Reshaping an antibody against Glossina Sen15

An asparagine sat at the heart of this site, in a loop just past an acidic stretch of the target, with several VH side chains gathered around it. The target was a Glossina protein containing the Sen15 domain of tRNA-splicing endonuclease, and the binder was an antibody Fv. Every structure and verdict here came from prediction, with no affinity measured.

The target: MNFITMLKDFQSMGCTDQSKCAVACRVYMDLVEDKRYTDIKKIFDENLNIIYLKSQFSTTGLVTILPTLDCQEVDFQLIEQLQSKNENKSLTLAICDTSSNILYYKLTNGFVEKT

The starting Fv: VH: QVQLQESGPGLVKPSETLSLTCTVSGGSVSSKKYLWGWIRQPPGKGLEWIGSIKNGESTYYNPSLKSRVTISVDTSKNQFSLKMNSMTAADTAVYYCARGSRLYYYDPYLLISIYIQYWGQGTLVTVSS VL: QSALTQPPSVSGAPGQRVAISCTGSSANIGAGADVHWYQQLPRTAPKLLIYGNDILPSGVPDRFSGSQSGTSASLVITGLQPEDEADYFCQSRGLGPGTLVFGTGTKVTVL

Modelled complex:
Amino acid sequence: MNFITMLKDFQSMGCTDQSKCAVACRVYMDLVEDKRYTDIKKIFDENLNIIYLKSQFSTTGLVTILPTLDCQEVDFQLIEQLQSKNENKSLTLAICDTSSNILYYKLTNGFVEKT
Amino acid sequence: QVQLQESGPGLVKPSETLSLTCTVSGGSVSSKKYLWGWIRQPPGKGLEWIGSIKNGESTYYNPSLKSRVTISVDTSKNQFSLKMNSMTAADTAVYYCARGSRLYYYDPYLLISIYIQYWGQGTLVTVSS
Amino acid sequence: QSALTQPPSVSGAPGQRVAISCTGSSANIGAGADVHWYQQLPRTAPKLLIYGNDILPSGVPDRFSGSQSGTSASLVITGLQPEDEADYFCQSRGLGPGTLVFGTGTKVTVL
Repeated sequence: MNFITMLKDFQSMGCTDQSKCAVACRVYMDLVEDKRYTDIKKIFDENLNIIYLKSQFSTTGLVTILPTLDCQEVDFQLIEQLQSKNENKSLTLAICDTSSNILYYKLTNGFVEKT
Repeated sequence: QVQLQESGPGLVKPSETLSLTCTVSGGSVSSKKYLWGWIRQPPGKGLEWIGSIKNGESTYYNPSLKSRVTISVDTSKNQFSLKMNSMTAADTAVYYCARGSRLYYYDPYLLISIYIQYWGQGTLVTVSS
Repeated sequence: QSALTQPPSVSGAPGQRVAISCTGSSANIGAGADVHWYQQLPRTAPKLLIYGNDILPSGVPDRFSGSQSGTSASLVITGLQPEDEADYFCQSRGLGPGTLVFGTGTKVTVL
């Protein structure tokens, strides 16, 4: 999988923030190549100006992944909006540093787990 | 914070043209991010999307109404408008102006979904002799 | 462009759970298009309740939730309150580019 080719998919969704496109692309490639996720939808919300990923991860329902840079402030109101009380959905924060290392923090019904 | 206000006549005679204007405050109608649209609701009935305009792109219309509808933008007044020709009694409804936003999905084809965050208060238009 | 199908009405007592279905086709919901939901209180304009299947805008109580599966979507209200008595409409993309379509609407009655 080629980063530049995949980055074009994220850019074609209309997001003009190139750092958001790059972080989302980096997280997407990690999920597909290293974490073996399947059927990942790439989503750009033009109103909120965010890119997020959704996957039907095997047996537990939908997983929503929010790519973010480690230097950015965490928007807890956005996280609360994306986090559902539906037991068939979970939110994972994917925090990417400037060296392209990614840490995943899963939120389930008020719990945060490093993955 | 964004507010939308419909203005126009409440009574239209059969076969005449409806003209409504939506005034936008707390935002700019010239923004490329949003769709500016019209939705109607006959009394006691459901919602029907009429059309939307995305500045710098295309105007999109409900295929069943397309032949008699025009949506336009006046950036100098921060307004957008609906014209609907050949009005009949079946067109009696509350008319809402609205601001929509896109969700984009890509895999492997680009899909677009539109949600409506802001609605005007609505204006009743009655078509009667 | 047919409307999305919703039951005409559902009812429940205060504190109960109610669910509203929204059924589309393989061309919209079944193709992966999101479903959005609007609440219309009596004699008011609709307001956005849920978008992107399951995202609650700021200020919407968390007793509202949404989901999508196959060609259908569902709005669930837990802990039903008297102020939830309203009409609820789903909405998704239409068949043409840039178009959208509403559901037939569901009246929720609180007993």

Numbering runs sequentially along each chain, and antibody residues carry VH or VL. That asparagine was target N47. From there, VH CDR-H3 ran along the target, pairing backbones with E46, F44 and K42, while VL CDR-L2 faced target K54, K89 and the helix bearing Q81. Each step was compared with the parent sequence, the best design up to then.

We began with VH Y106K in CDR-H3. The tyrosine lay against target D9 and M13 and bonded to K42 backbone to backbone. The replacement was computed to be strongly favorable and entered the parent sequence. Lysine kept those contacts and added a salt bridge to D9, while VH Y104 gained a hydrogen bond to target E46. Probably the lysine's carbon chain stood in for the ring while its charged tip suited the aspartate.

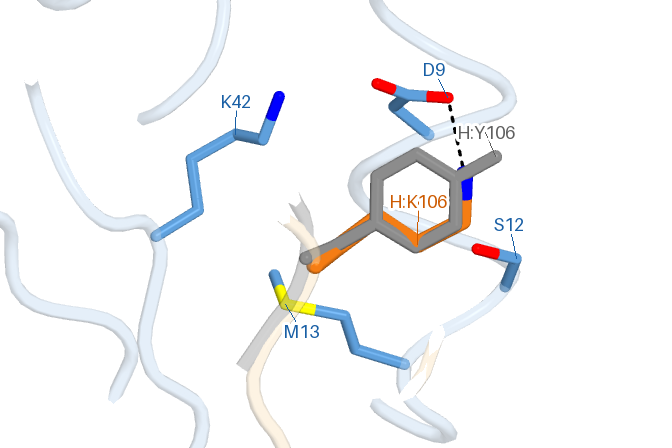
VH Y106K beside target D9, S12, M13 and K42, with the old side chain gray, the new one orange and the target blue. In every panel, a dashed line is a polar contact in that particular model; the text goes by what most predictions agree on, which may be fewer bonds.

Next came VL Y51L, at a framework tyrosine that had started out hydrogen bonded to target D45 and now bonded to Q81. This was computed to be strongly unfavorable and was dropped. Leucine only grazed D45. Being shorter and lacking a hydroxyl, it presumably could serve neither polar partner.

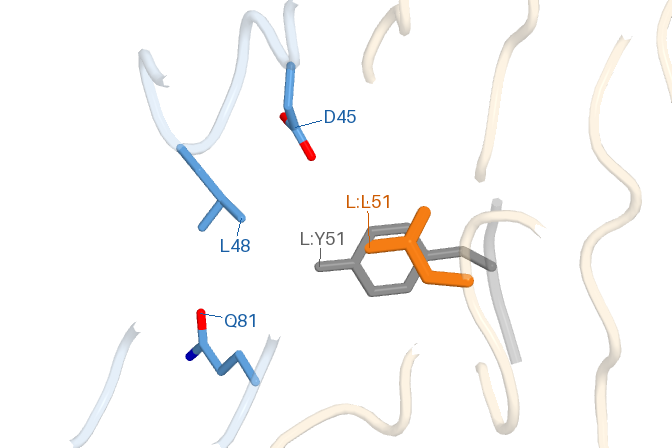
VL Y51L with target D45, L48 and Q81.

In CDR-L2, VL L56R replaced a leucine that just brushed target Q81. The step was computed to be favorable, and the arginine was carried forward. It hydrogen bonded to the backbone of E80 and made a backbone-to-backbone bond with Q81, while VL Y51 switched back to target D45. A long hydrogen bond donor likely suited the exposed carbonyls near the end of this helix.

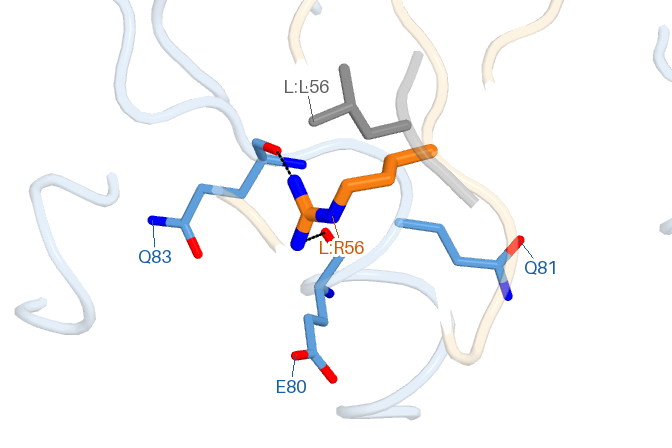
VL L56R with target E80, Q81 and Q83.

VH R102Y altered a CDR-H3 residue whose backbone paired with that of target E46. Computed to be unfavorable, it was set aside. The pairing survived, but VH Y34 lost its hold on target N47, and VH K54 its salt bridge to E46. The arginine may have supported these neighbors, or its charge may have suited the acidic surroundings.

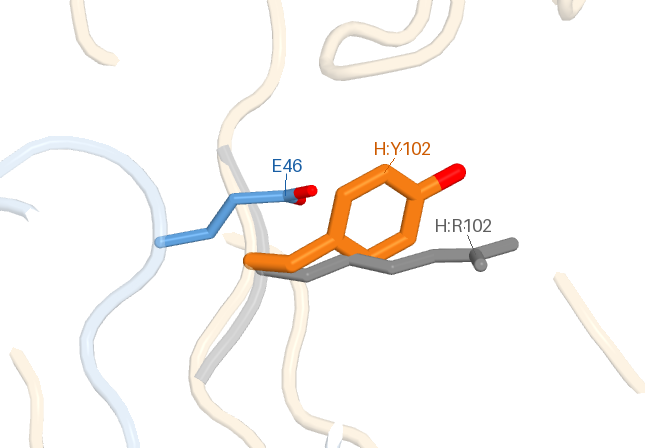
VH R102Y with target E46.

VL I55L exchanged one isomer for another in CDR-L2, where isoleucine nestled against target Y52, Q81 and L82. The exchange was computed to be unfavorable, so isoleucine stayed. Leucine retained only L82, and VL Y51 lost its bond to target D45. Since the residues are equal in size, the position of the branch probably decided the fit.

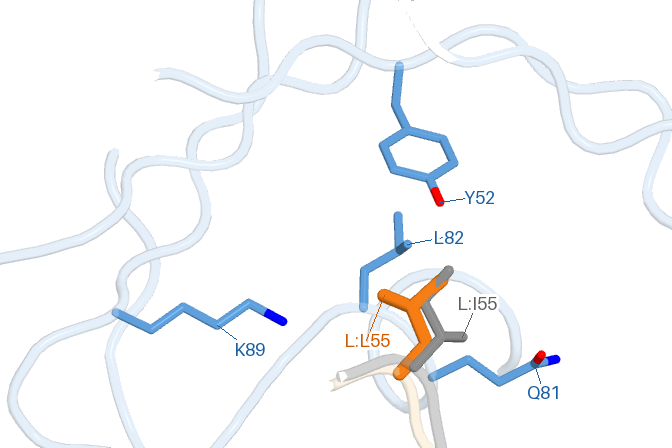
VL I55L among target Y52, Q81, L82 and K89.

Further along that loop, VL S58R replaced a serine in faint contact with target Q81. It was computed to be neutral, leaving the parent sequence unchanged. Arginine rested on Q81, but VH Y34 came away from target N47 and VH K106 lost a hydrogen bond to target K42. The extra contact apparently bought no net gain.

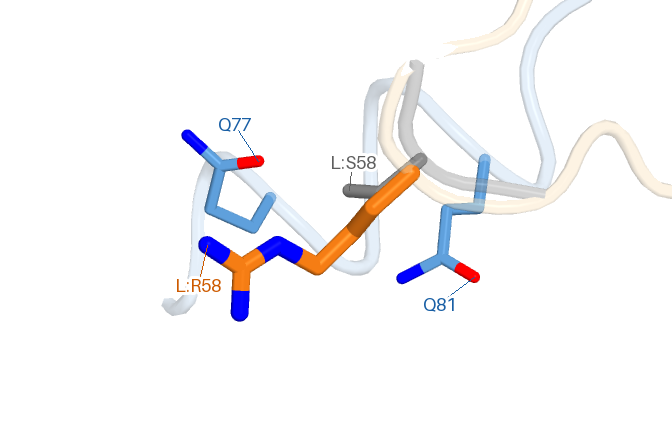
VL S58R with target Q77 and Q81.

Back in CDR-H3, VH D107F changed an aspartate that skimmed target I40 and K41. The result was computed to be unfavorable and was not kept. Phenylalanine spread over target D39, I40 and K41, yet VH Y104 and VH K106 lost hydrogen bonds to target E46 and K42, respectively. The bulky ring may have nudged the loop out of place, at a cost its added packing did not repay.

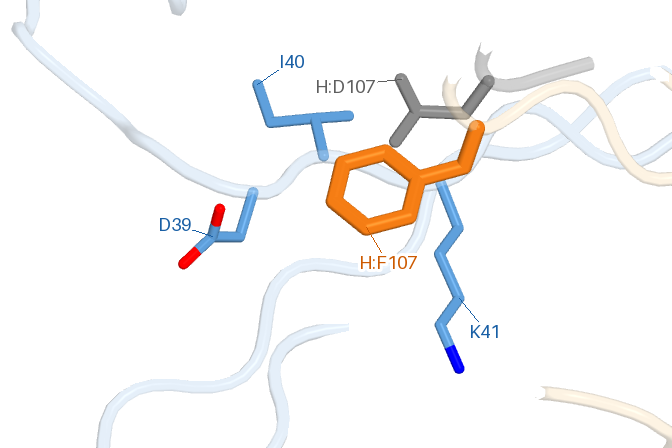
VH D107F with target D39, I40 and K41.

VH Y115K, also in CDR-H3, replaced a tyrosine that hydrogen bonded to target D45. It was computed to be strongly unfavorable, and tyrosine remained. The variant could not be placed reliably on the target, so its contacts were unknown. Although lysine can pair with aspartate, this position may need a rigid ring to aim its donor and support the loop.

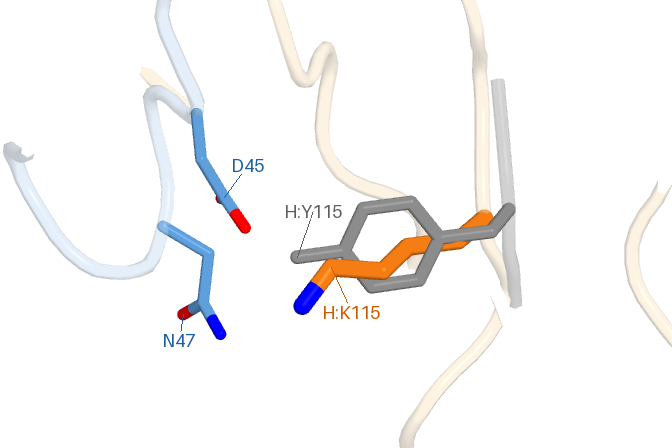
VH Y115K with target D45 and N47, the variant overlaid on the earlier design's pose.

With VL D54S we turned to the CDR-L2 aspartate that formed salt bridges with target K54 and K89. This replacement was computed to be strongly unfavorable and was discarded. Serine managed a hydrogen bond to K54, but the salt bridges were gone. A short, neutral side chain was likely a poor match for this basic patch.

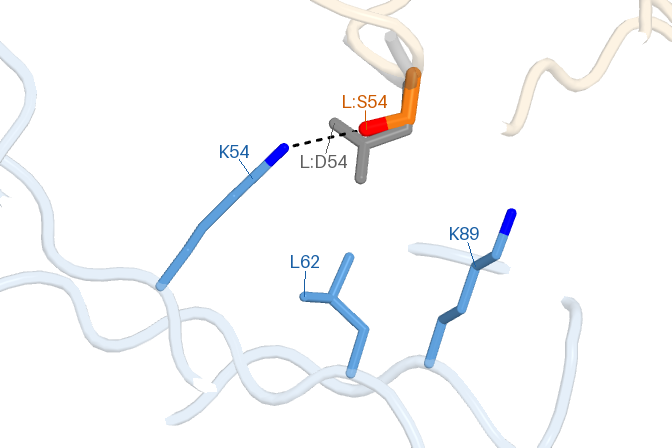
VL D54S with target K54, L62 and K89.

Nearby, VL G52Y put a ring on a CDR-L2 glycine whose backbone hydrogen bonded to target K54. The change was computed to be strongly unfavorable, and glycine stayed. No dependable binding pose emerged. Plausibly the loop approached too closely to leave room for tyrosine, or needed a backbone shape that glycine adopts more easily.

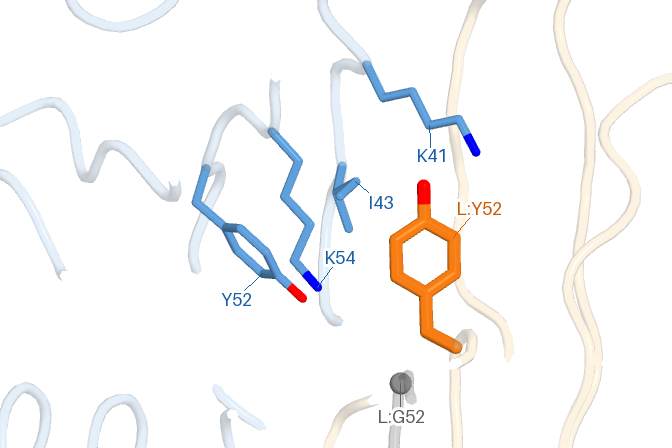
VL G52Y with target K41, I43, Y52 and K54.

VH Y105V changed the CDR-H3 tyrosine lying on target I43. This step was computed to be favorable, and valine joined the parent sequence. It kept the I43 contact, and packing grew around it: VH L103 met target I43, VH Y104 met G14, and VH Y115 met D45. In exchange, VH Y104 lost its hydrogen bond to E46 and VH K106 some contact with K42. Valine is compact and favors extended backbones, which may have helped the loop settle along the target strand.

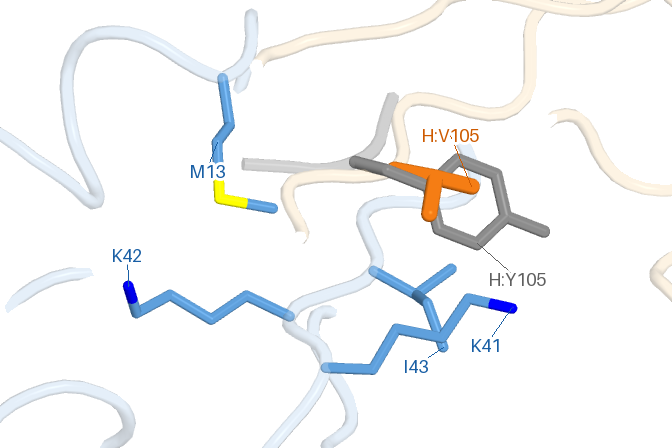
VH Y105V with target M13, K41, K42 and I43.

In CDR-L3, VL R93K replaced an arginine with no lasting target contact. The outcome was computed to be neutral, and the parent sequence stood. Lysine made no lasting contact either, as one might expect when a charge is conserved away from the interface.

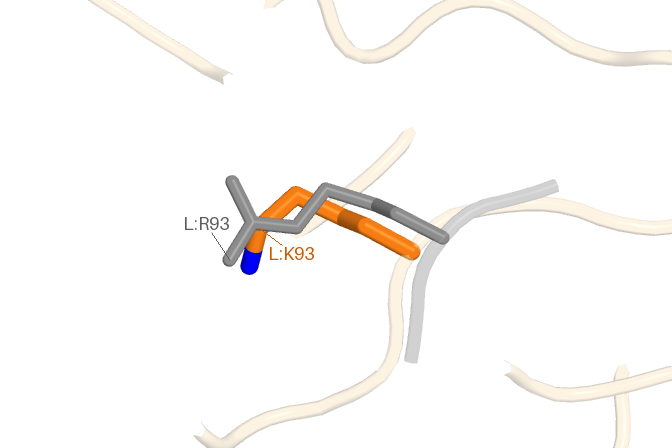
VL R93K, with no target residue near enough to be drawn.

VH D107S revisited the CDR-H3 aspartate, which by now leaned on target K41. Serine was computed to be neutral and was not adopted. It leaned on K41 too. The negative charge thus seemed dispensable, suggesting that phenylalanine's earlier trouble came from its bulk or nonpolar character.

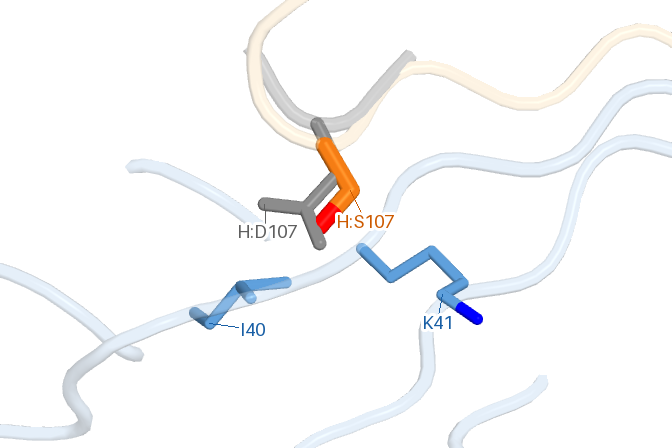
VH D107S with target I40 and K41.

In CDR-H1, VH K33R replaced a lysine that lay against target E46 and N47 and hydrogen bonded to the N47 backbone. This was computed to be neutral, so lysine was retained. Arginine bonded to the backbones of both residues, while VL G52 lost its bond to target K54 and VL I55 its contact with target L82. Either long, basic side chain seemed able to serve here.

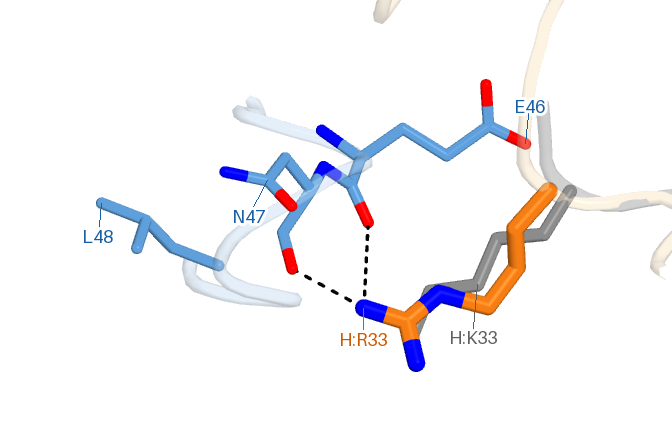
VH K33R with target E46, N47 and L48.

VH S101R changed a CDR-H3 serine tucked against target N47. It was computed to be strongly unfavorable and was left behind. The prediction gave no trustworthy pose, leaving no contacts to explain the result. Crowding was a reasonable guess, since VH Y34 and VH R99, among others, already surrounded that asparagine.

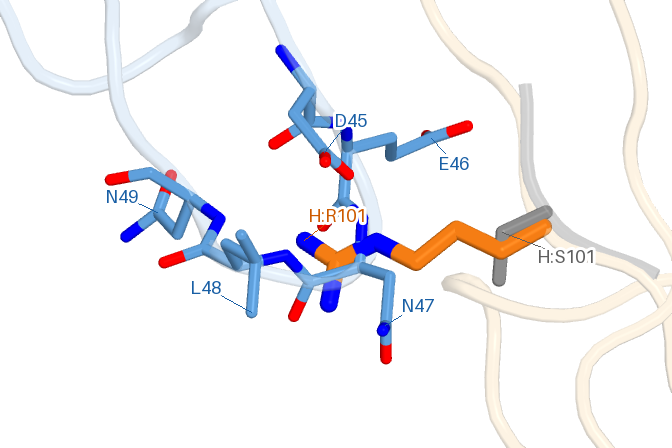
VH S101R with target D45, E46, N47, L48 and N49, the variant overlaid on the earlier design's pose.

The best design overall carried VH Y105V + VH Y106K + VL L56R. It had a confidently predicted interface and was computed to be strongly favorable relative to the start.

Its sequences: VH: QVQLQESGPGLVKPSETLSLTCTVSGGSVSSKKYLWGWIRQPPGKGLEWIGSIKNGESTYYNPSLKSRVTISVDTSKNQFSLKMNSMTAADTAVYYCARGSRLYVKDPYLLISIYIQYWGQGTLVTVSS VL: QSALTQPPSVSGAPGQRVAISCTGSSANIGAGADVHWYQQLPRTAPKLLIYGNDIRPSGVPDRFSGSQSGTSASLVITGLQPEDEADYFCQSRGLGPGTLVFGTGTKVTVL

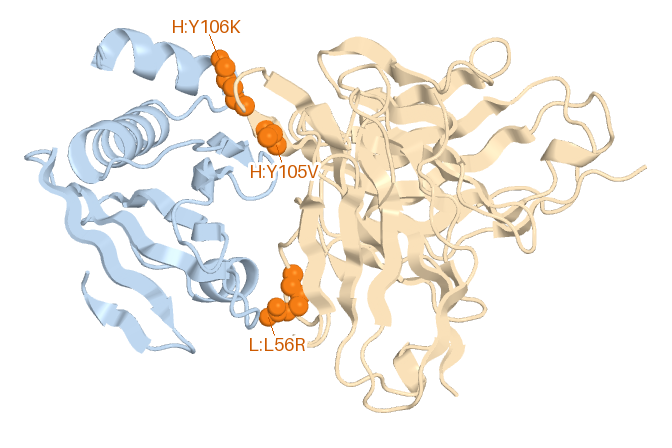
The final complex, with the target pale blue, the binder pale orange and side chains that differ from the start as orange spheres.

So what did this target want? The predictions favored an extended CDR-H3 paired with the backbone of target K42, F44 and E46, with compact valine at VH 105 against I43 and lysine at VH 106 reaching D9. Around target D45 and N47, they favored tyrosine at VH 115, a small residue at VH 101 and arginine at VH 102. On the VL side, they favored tyrosine at 51, glycine at 52, an acid at 54 for target K54 and K89, isoleucine at 55 for target Y52, Q81 and L82, and arginine at 56 for the E80 backbone.

VH 33, VL 58 and VL 93 tolerated the replacements tried, and VH 107 accepted serine. The predictions argued against bulk at VH 101, VH 107 and VL 52, against giving up the tyrosines at VH 115 and VL 51, and against removing the charge at VL 54.